The target is ArdA, an antirestriction protein from Streptococcus. The site in question is a patch of β-strands and adjoining loops, and the binder set against it was a helical miniprotein of 69 residues.

Target sequence: MVNFSDEPRRDSVTFFEQILARHDKIFTYQELDNFVYELLLEDGTKYLVWLTNKYTVSINDVVEKIAEGLDALVTISGWNDYTYEAKEYALQQHFGLFKIREFMGALNYPDPSQYYMEIDEEDGKRLYGEHGYKFD

Starting binder: NKALEEILKKLNELDKELDKAKDKKSRYKVKKKFEVVQSYFISLYREKGIFSPEVFRETIKVRRKLRSQ

This is the structural model for those sequences.
Amino acid sequence: MVNFSDEPRRDSVTFFEQILARHDKIFTYQELDNFVYELLLEDGTKYLVWLTNKYTVSINDVVEKIAEGLDALVTISGWNDYTYEAKEYALQQHFGLFKIREFMGALNYPDPSQYYMEIDEEDGKRLYGEHGYKFD
Amino acid sequence: NKALEEILKKLNELDKELDKAKDKKSRYKVKKKFEVVQSYFISLYREKGIFSPEVFRETIKVRRKLRSQ
């Protein structure tokens, strides 16, 4: 079924949950309503993540999820992206805005919200180090 | 909580067992015992809301030790 909905497909949810179960920094998780997941991280913090299939995440989406009390938003498909403005705003607000590979890397940092992946603009490869962490 | 005290006791025992486990077979045995204890602790948290920071810290300590080797 071709679905233009912002809701993740079942196979995407399964894939995401496999990542949650395998990630070293995640002790356990439980799913809540509306594709929100509560993660208990190894440092003892709870981390509320919203999973979306939205094609392009905008700053308004980030504002909405911050207002809902969430800690992060993850886009699951390789086709999904977010605007530069959304990511900059998320960084400023200490809200995690991630594509799936960013999410996996971000949890290795003390404040996951400050993690981002850079791409070498010349050939689409990620830059030296293949990631960045915006300090303070 | 009696269940949390038992979990902590088992974690301390597994930590010591892990220090003595020199080969892959003995480490695998410790890992399997740990997985049972961890699953029980997780079930107390998820199903009953029962949680101890001390038990959690010890669980993470053993978990990391198993991964580093």
């Amino acid at each position: 079924m071709v679905n233009f909905s912002d809701e993740p497909r079942r196979d995407s949810v399964t894939f995401f949950e496999q990542i949650l179960a395998r990630h070293d920094k995640i002790f356990t998780y439980q799913e809540l309503d509306n594709f929100v997941y509560e993660l208990l991280l190894e440092d003892g913090t709870k981390y509320l993540v919203w999973l979306t299939n939205k094609y392009t995440v905008s700053i308004n989406d980030v504002v909405e999820k911050i207002a809902e009390g969430l800690d992060a938003l993850v886009t699951i498909s390789g086709w999904n992206d977010y605007t530069y403005e959304a990511k900059e705003y998320a960084l400023q607000q200490h809200f995690g805005l991630f594509k799936i590979r960013e999410f996996m890397g971000a949890l290795n940092y003390p404040d996951p919200s400050q993690y981002y992946m850079e791409i070498d603009e010349e050939d689409g490869k990620r830059l030296y180090g293949e990631h960045g962490y915006k300090f303070d | 909580n009696k269940a949390l005290e038992e979990i902590l006791k088992k974690l301390n025992e597994l930590d010591k067992e892990l220090d003595k486990a020199k080969d892959k077979k003995s480490r695998y045995k410790v890992k399997k015992k740990f997985e049972v204890v961890q699953s029980y602790f997780i079930s107390l948290y998820r199903e009953k809301g029962i949680f101890s920071p001390e038990v959690f810290r010890e669980t993470i300590k053993v978990r990391r030790k198993l991964r580093s080797q």

On the target, the strands supply Phe27, Thr28, Tyr29, Gln30, Glu38, Leu40, Leu41, Gly44 and Lys46, while the loops add His23, Asp24, Ile26, Glu42 and Asp43. The starting binder faced this surface with its second and third helices, and it served as the first lead. All the structures and binding outcomes we will discuss were computed, and none was measured.

## Trial 1: Val62→Ile

The predicted effect of Val62→Ile on binding was neutral. Neither side chain at this helix 3 position made steady contact with the target, so the extra carbon presumably had nothing to add. The starting design remained the current lead.

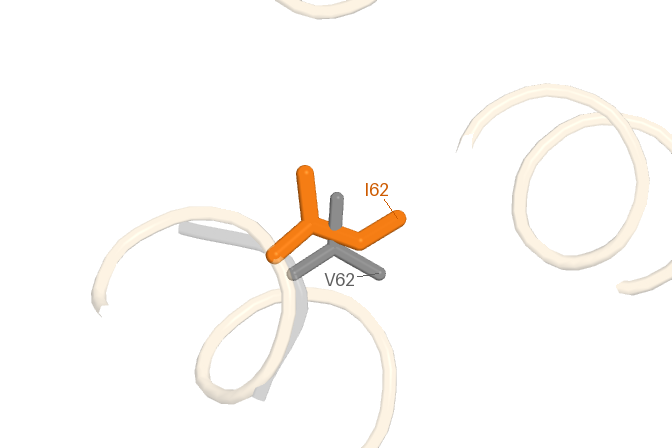
Val62→Ile, with the old side chain gray and the new one orange; target residues, blue in these close-ups, are too distant to appear here. Dashes in these pictures mark polar contacts in a single prediction; the description keeps to bonds found in a majority of the models.

## Trial 2: Ile42→Met + Ile60→Tyr

Ile42→Met + Ile60→Tyr left the design a far weaker predicted binder, and was not kept. The two isoleucines had met target Phe27 from helices 2 and 3, with Ile42 also touching target Thr28 and Ile60 target Glu42. The variant could not be placed reliably on the target. Longer side chains may have crowded the space around Phe27, though we cannot blame either one alone.

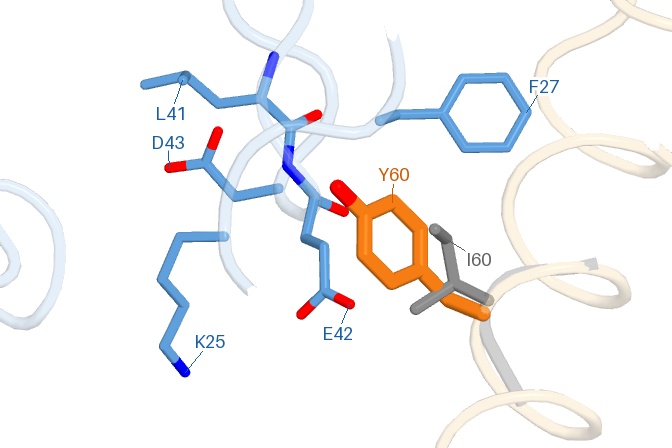
Ile60→Tyr laid onto the earlier design's pose, with target Lys25, Phe27, Leu41, Glu42 and Asp43.

## Trial 3: Glu13→Val + Gln38→Lys + Arg46→His

Predicted affinity increased over the current lead following Glu13→Val + Gln38→Lys + Arg46→His, and all three were carried forward. Position 13, in helix 1, stayed out of the interface, and position 38, in helix 2, stayed against target Phe27. Binder Arg46 had only grazed target Thr28, Tyr29 and Gln30, whereas histidine settled against Thr28 and Gln30. Next door, binder Tyr45 shifted its packing from target Thr28 to Lys46. A better fit of the compact histidine ring is a plausible explanation, but that replacement was not tested alone.

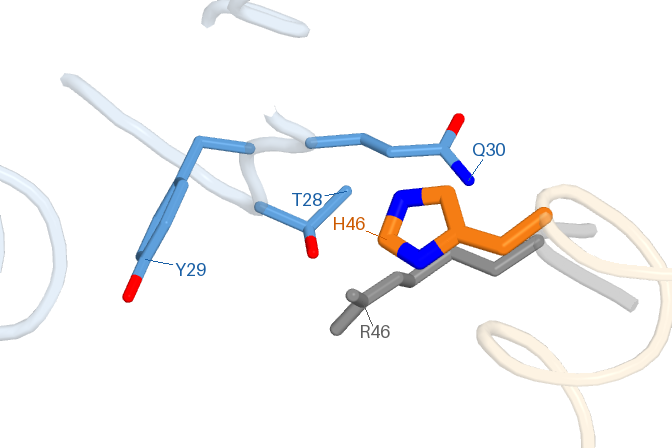
Arg46→His beside target Thr28, Tyr29 and Gln30.

## Trial 4: Phe41→Tyr + Arg64→Lys

The Phe41→Tyr + Arg64→Lys pair severely compromised modelled affinity and was dropped. Both replacements look conservative, and the ring at 41, in helix 2, still lay against target Phe27. In helix 3, however, Lys64 touched target Glu42 without the salt bridge that arginine had made. The cost may have come from losing that bridge, from bringing a hydroxyl into a nonpolar contact, or from both.

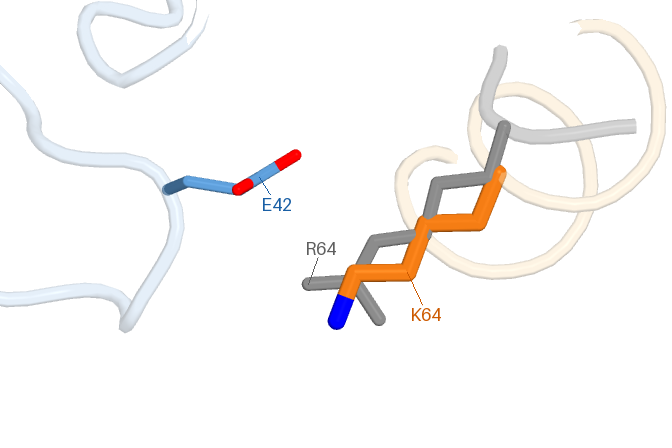
Arg64→Lys beside target Glu42.

## Trial 5: His46→Ile + Phe56→Asp + Ile60→Met

The His46→Ile + Phe56→Asp + Ile60→Met variant was expected to bind far less tightly than the current lead, which stayed in place. No dependable bound structure emerged. Binder Phe56, in helix 3, had spanned target Phe27, Leu40, Glu42 and Gly44, and a carboxylate would seem ill suited to that greasy patch with an acidic edge. But binder His46 and Ile60 had also been packing against the target, so the blame may be shared.

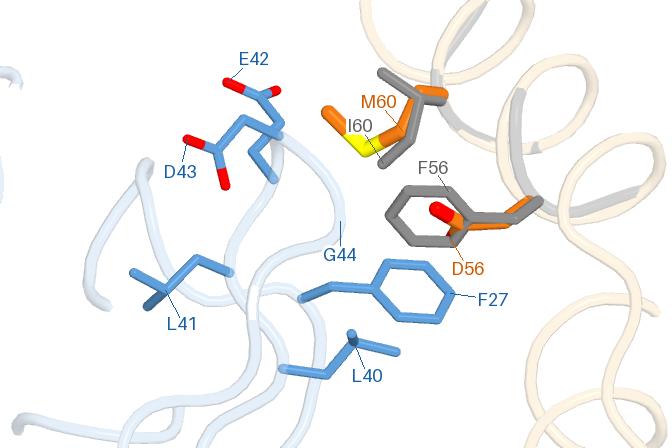
Phe56→Asp + Ile60→Met laid onto the earlier design's pose, with target Phe27 and Leu40 through Gly44.

## Trial 6: Ile42→Leu + Tyr45→Phe + His46→Asn

The computed effect of Ile42→Leu + Tyr45→Phe + His46→Asn on binding was strongly negative, and the set was discarded. In the current lead, Tyr45 hydrogen-bonded to target Glu38 and Lys46, which phenylalanine, lacking the hydroxyl, cannot do. The other two replacements reshaped the part of helix 2 facing target Phe27, Thr28 and Gln30. With the variant's placement uncertain, the missing hydroxyl is only one suspect.

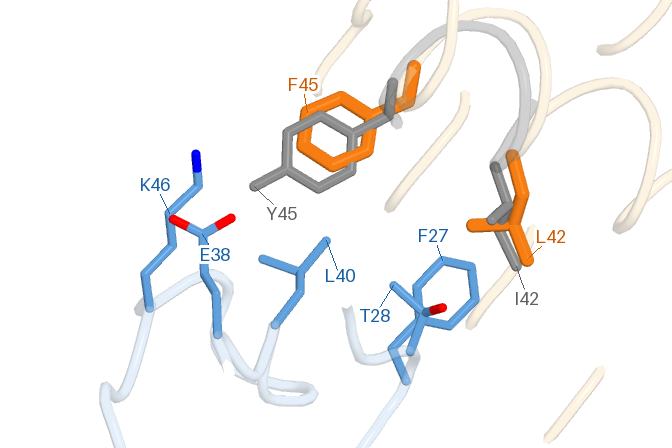
Tyr45→Phe + Ile42→Leu with target Phe27, Thr28, Glu38, Leu40 and Lys46.

## Trial 7: Ile60→Val

Ile60→Val made the design a stronger predicted binder, and the variant became the current lead. Valine touched target Phe27 and Glu42 just as isoleucine had, while binder Tyr45 lost its packing against target Lys46. Those contacts do not explain the gain. Perhaps a slightly smaller branched side chain let helix 3 sit more comfortably.

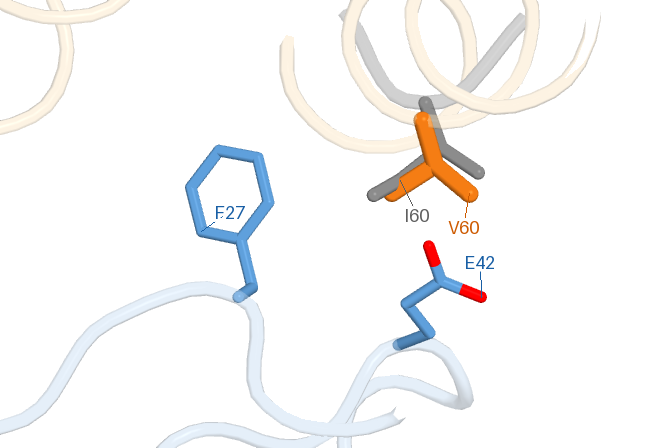
Ile60→Val with target Phe27 and Glu42.

## Trial 8: Arg64→Phe

Modelled affinity fell sharply from that of the current lead following Arg64→Phe, so arginine stayed. It had formed a salt bridge with target Glu42, whereas phenylalanine found no lasting contact. Binder Arg63 also lost its hydrogen bond to the backbone of target Ile26. This single replacement shows that position 64 mattered, probably by pairing with the acidic loop.

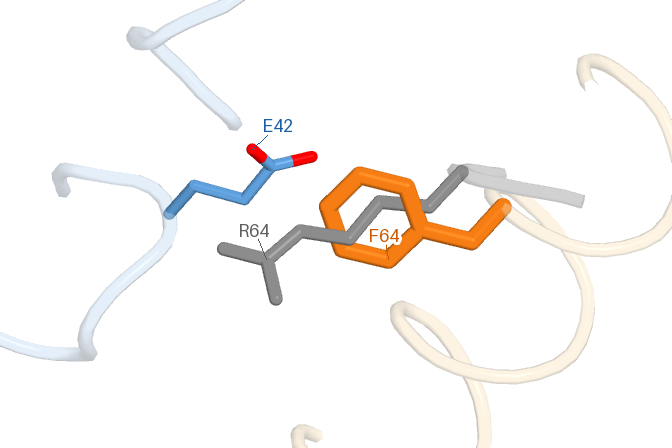
Arg64→Phe beside target Glu42.

## Trial 9: Tyr40→Ala + Ile42→Gln

The Tyr40→Ala + Ile42→Gln pair greatly compromised predicted affinity and was set aside. Binder position 40, in helix 2, had no steady target contact either way. Gln42 kept the packing against target Phe27 and Thr28 and even added a hydrogen bond to the Phe27 backbone. Elsewhere, though, binder Val60 came away from Phe27, and binder Tyr45 and Arg63 lost hydrogen bonds to target Lys46 and the Asp24 backbone, respectively. A local gain can evidently come with losses across the interface.

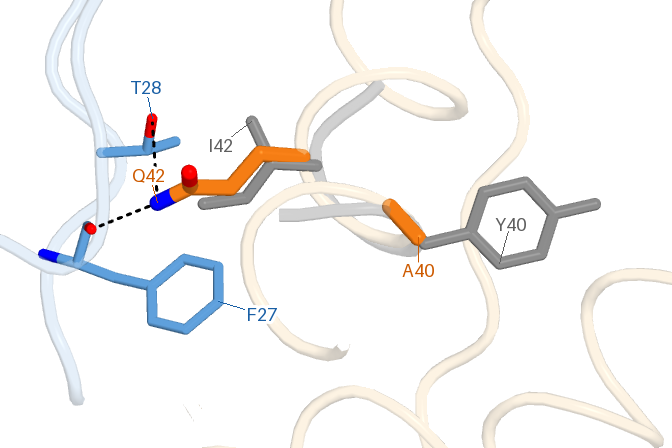
Ile42→Gln + Tyr40→Ala with target Phe27 and Thr28.

## Trial 10: Phe41→Leu + Phe56→Met + Arg64→Gln

The Phe41→Leu + Phe56→Met + Arg64→Gln variant was predicted to bind much less tightly than the current lead, and went no further. Binder Leu41 still reached target Phe27, and Met56 kept the old ring's partners except target Gly44. Neutral Gln64 only brushed target Glu42, with no salt bridge. That echoes the earlier losses at 64, although removing two aromatic rings may also have hurt.

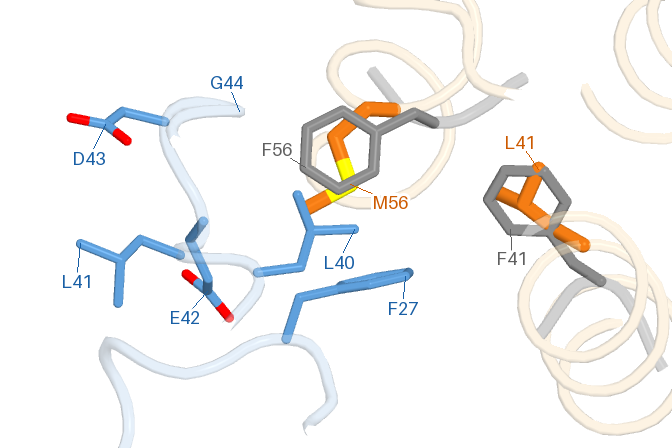
Phe56→Met + Phe41→Leu with target Phe27 and Leu40 through Gly44.

## Trial 11: Tyr45→Asn + His46→Asn + Val60→Ala

The effect of Tyr45→Asn + His46→Asn + Val60→Ala on predicted binding was strongly negative, and none was retained. Each side chain shrank. Asn45 lost the hydrogen bonds to target Glu38 and Lys46 and the packing against Leu40. Asn46 scarcely reached target Gln30, and Ala60 only skimmed target Phe27 and Glu42. Binder Arg67 also lost its salt bridge to Glu42. Together, the new residues seem to have been too short to fill the interface.

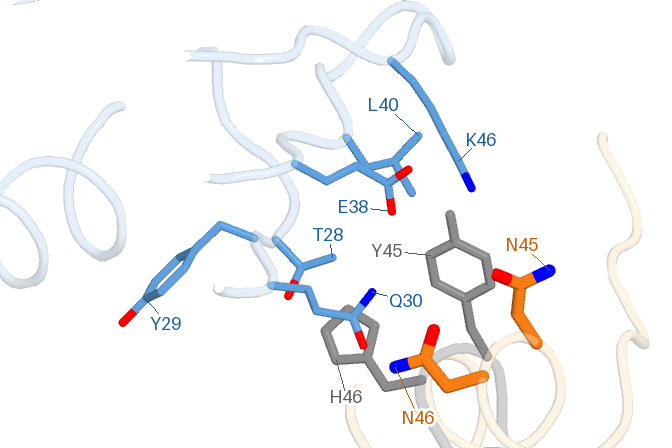
Tyr45→Asn + His46→Asn with target Thr28, Tyr29, Gln30, Glu38, Leu40 and Lys46.

## Trial 12: Tyr45→Trp + Phe51→Ile + Arg64→Asp

Tyr45→Trp + Phe51→Ile + Arg64→Asp left the design a much weaker binder in the prediction, and the current lead stood. Binder Tyr45 and the loop residue Phe51 had both rested on target Leu40, and Arg64 had paired with target Glu42. The variant gave no trustworthy complex to inspect. Aspartate might be repelled by Glu42, and tryptophan might fit poorly where tyrosine had sat.

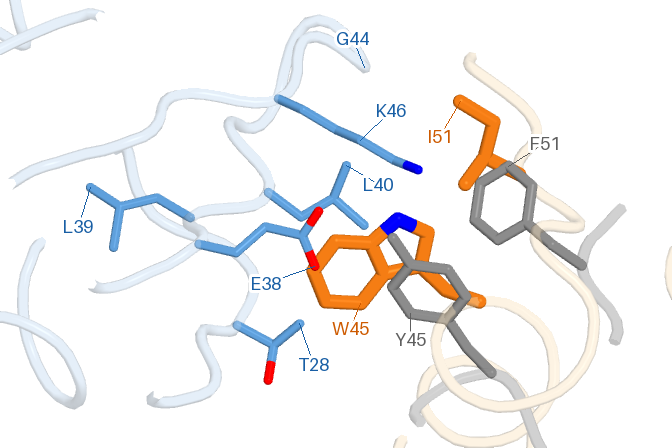
Tyr45→Trp + Phe51→Ile with target Thr28, Glu38, Leu39, Leu40, Gly44 and Lys46.

## Trial 13: Phe41→Arg

Computed affinity dropped far below that of the current lead following Phe41→Arg, which was rejected. Binder Phe41 had lain against target Phe27, and with arginine there the binder had no well-defined position on the target. The likely reason is that a flexible, charged side chain is a poor substitute for a flat, nonpolar ring at this contact.

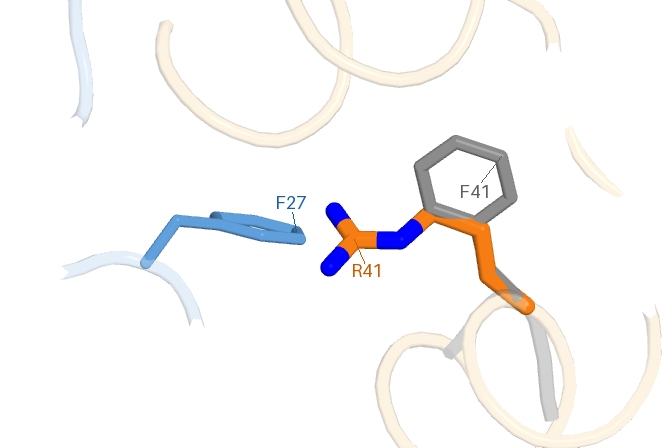
Phe41→Arg laid onto the earlier design's pose, with target Phe27.

## Trial 14: Phe41→Ile + Tyr45→Leu

The Phe41→Ile + Tyr45→Leu pair cut predicted affinity severely and was not adopted. Binder Ile41 no longer held contact with target Phe27. Leu45 hardly met target Leu40 and could not hydrogen-bond to target Glu38 or Lys46. Hydrophobicity alone was apparently not enough to replace the reach and shape of these two rings.

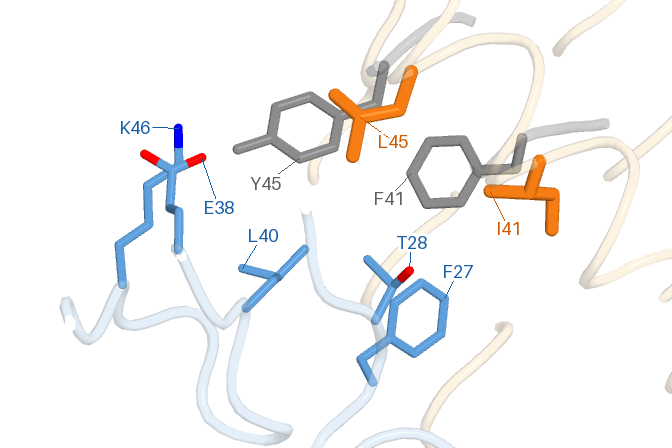
Tyr45→Leu + Phe41→Ile with target Phe27, Thr28, Glu38, Leu40 and Lys46.

## Trial 15: Lys38→Leu + Phe56→Met + Arg67→Thr

The Lys38→Leu + Phe56→Met + Arg67→Thr variant was expected to bind far more weakly than the current lead, and was dropped. Leu38 still touched target Phe27, while Met56 again missed target Gly44. Near the end of helix 3, Arg67 had formed salt bridges with target Asp24 and Glu42, and threonine reached neither. Binder Arg63 lost its hydrogen bonds to the target backbone too. The unravelling of this polar network may account for much of the loss.

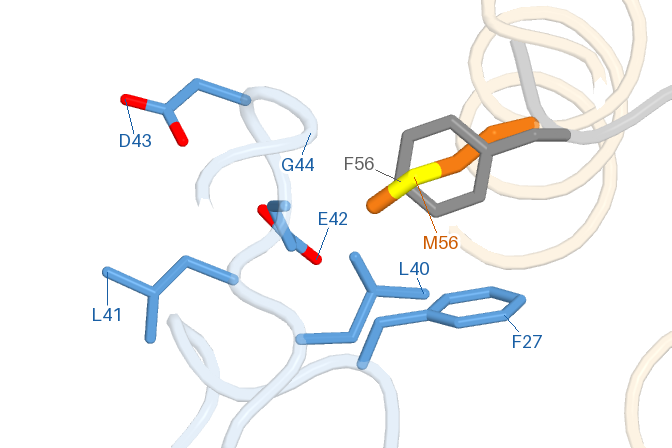
Phe56→Met with target Phe27 and Leu40 through Gly44.

## Trial 16: Arg63→Tyr

The modelled effect of Arg63→Tyr on binding was negative, so arginine was retained. From helix 3, it had hydrogen-bonded to the backbone of target Asp24 and Ile26 and formed a salt bridge with target Glu42. Tyrosine merely leaned on Glu42. Arginine probably suits this spot because its charged tip offers several hydrogen-bond donors and can link both loops.

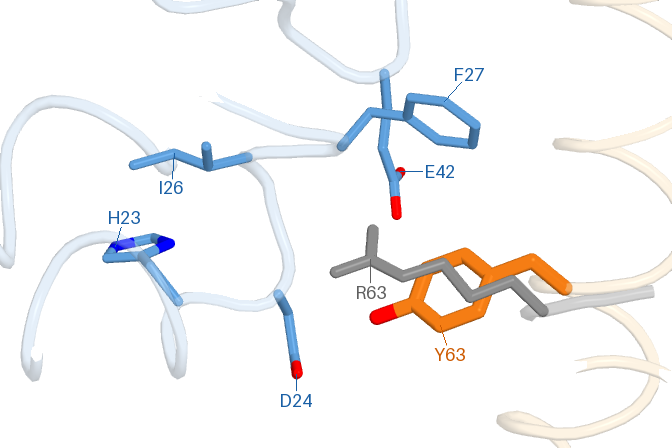
Arg63→Tyr with target His23, Asp24, Ile26, Phe27 and Glu42.

## Trial 17: Phe56→Tyr + Arg63→Asn + Arg67→Ala

Phe56→Tyr + Arg63→Asn + Arg67→Ala left a far weaker predicted binder, and the current lead was unchanged. The set removed two positive charges facing the target's Asp24 and Glu42 loops and added a hydroxyl to the ring that had covered target Phe27 and Leu40. Either change could be costly, but no reliable bound arrangement was found to tell us more.

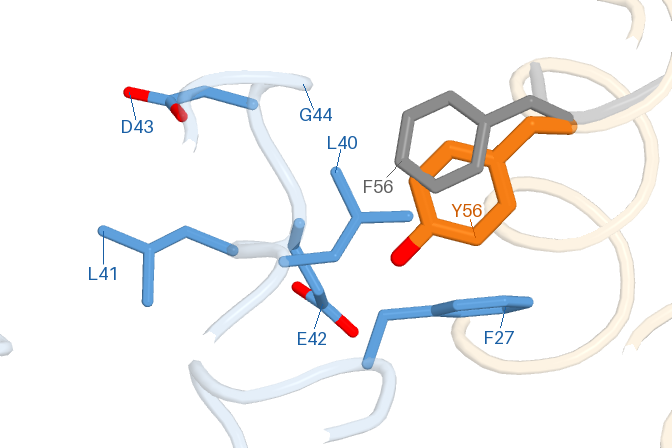
Phe56→Tyr laid onto the earlier design's pose, with target Phe27 and Leu40 through Gly44.

## Trial 18: Tyr40→Glu + Ile42→Val

Predicted affinity rose above that of the current lead following Tyr40→Glu + Ile42→Val, and both were kept. Binder position 40 remained outside the interface. Val42 stayed against target Thr28 but gave up contact with target Phe27, while binder Lys38 gained a hydrogen bond to the Phe27 backbone. The smaller side chain may have let helix 2 settle differently, although an indirect contribution from Glu40 cannot be excluded.

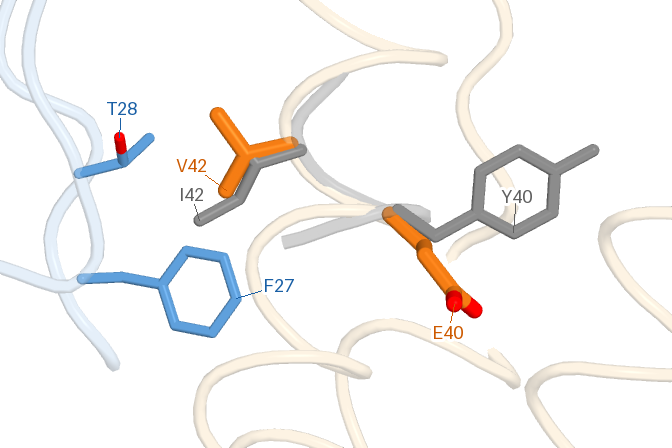
Ile42→Val + Tyr40→Glu with target Phe27 and Thr28.

## The final design and what the target favors

That last variant was the best overall, with far better predicted binding than the start and a confidently modelled interface. It carried Glu13→Val + Gln38→Lys + Tyr40→Glu + Ile42→Val + Arg46→His + Ile60→Val.

Final binder: NKALEEILKKLNVLDKELDKAKDKKSRYKVKKKFEVVKSEFVSLYHEKGIFSPEVFRETVKVRRKLRSQ

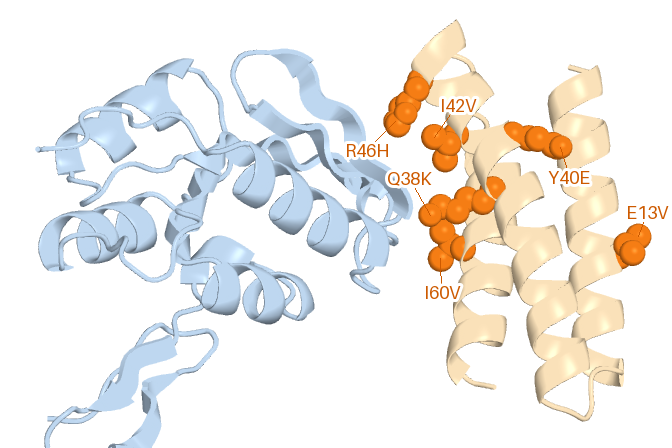
The final complex, with the target pale blue, the binder pale orange and side chains that differ from the start as orange spheres.

So what does this target want? First, the predictions favor a nonpolar cradle for target Phe27, built from binder Phe41, Phe56, Thr59 and Val60, with Lys38 alongside reaching the target backbone. At binder positions 42 and 60 they favor compact, β-branched side chains, though only at 60 was valine's benefit isolated. Second, they favor tyrosine at 45, whose ring covers target Leu40 while its hydroxyl meets target Glu38 and Lys46, and histidine at 46 against target Thr28 and Gln30. Third, they favor arginines at 63, 64 and 67, which converge on target Glu42, with 63 and 67 also holding the target's Asp24 loop.

The clearest things to avoid, each tested alone, are arginine at 41 and an aromatic ring in place of the arginine at 63 or 64. Less directly, the combined replacements argue against giving up the rings at 41, 45 and 56, shortening Arg67, putting long or polar side chains at 42, and making 60 either bulky or as small as alanine. The predictions favor keeping the aromatic and arginine anchors and making modest adjustments of fit around them.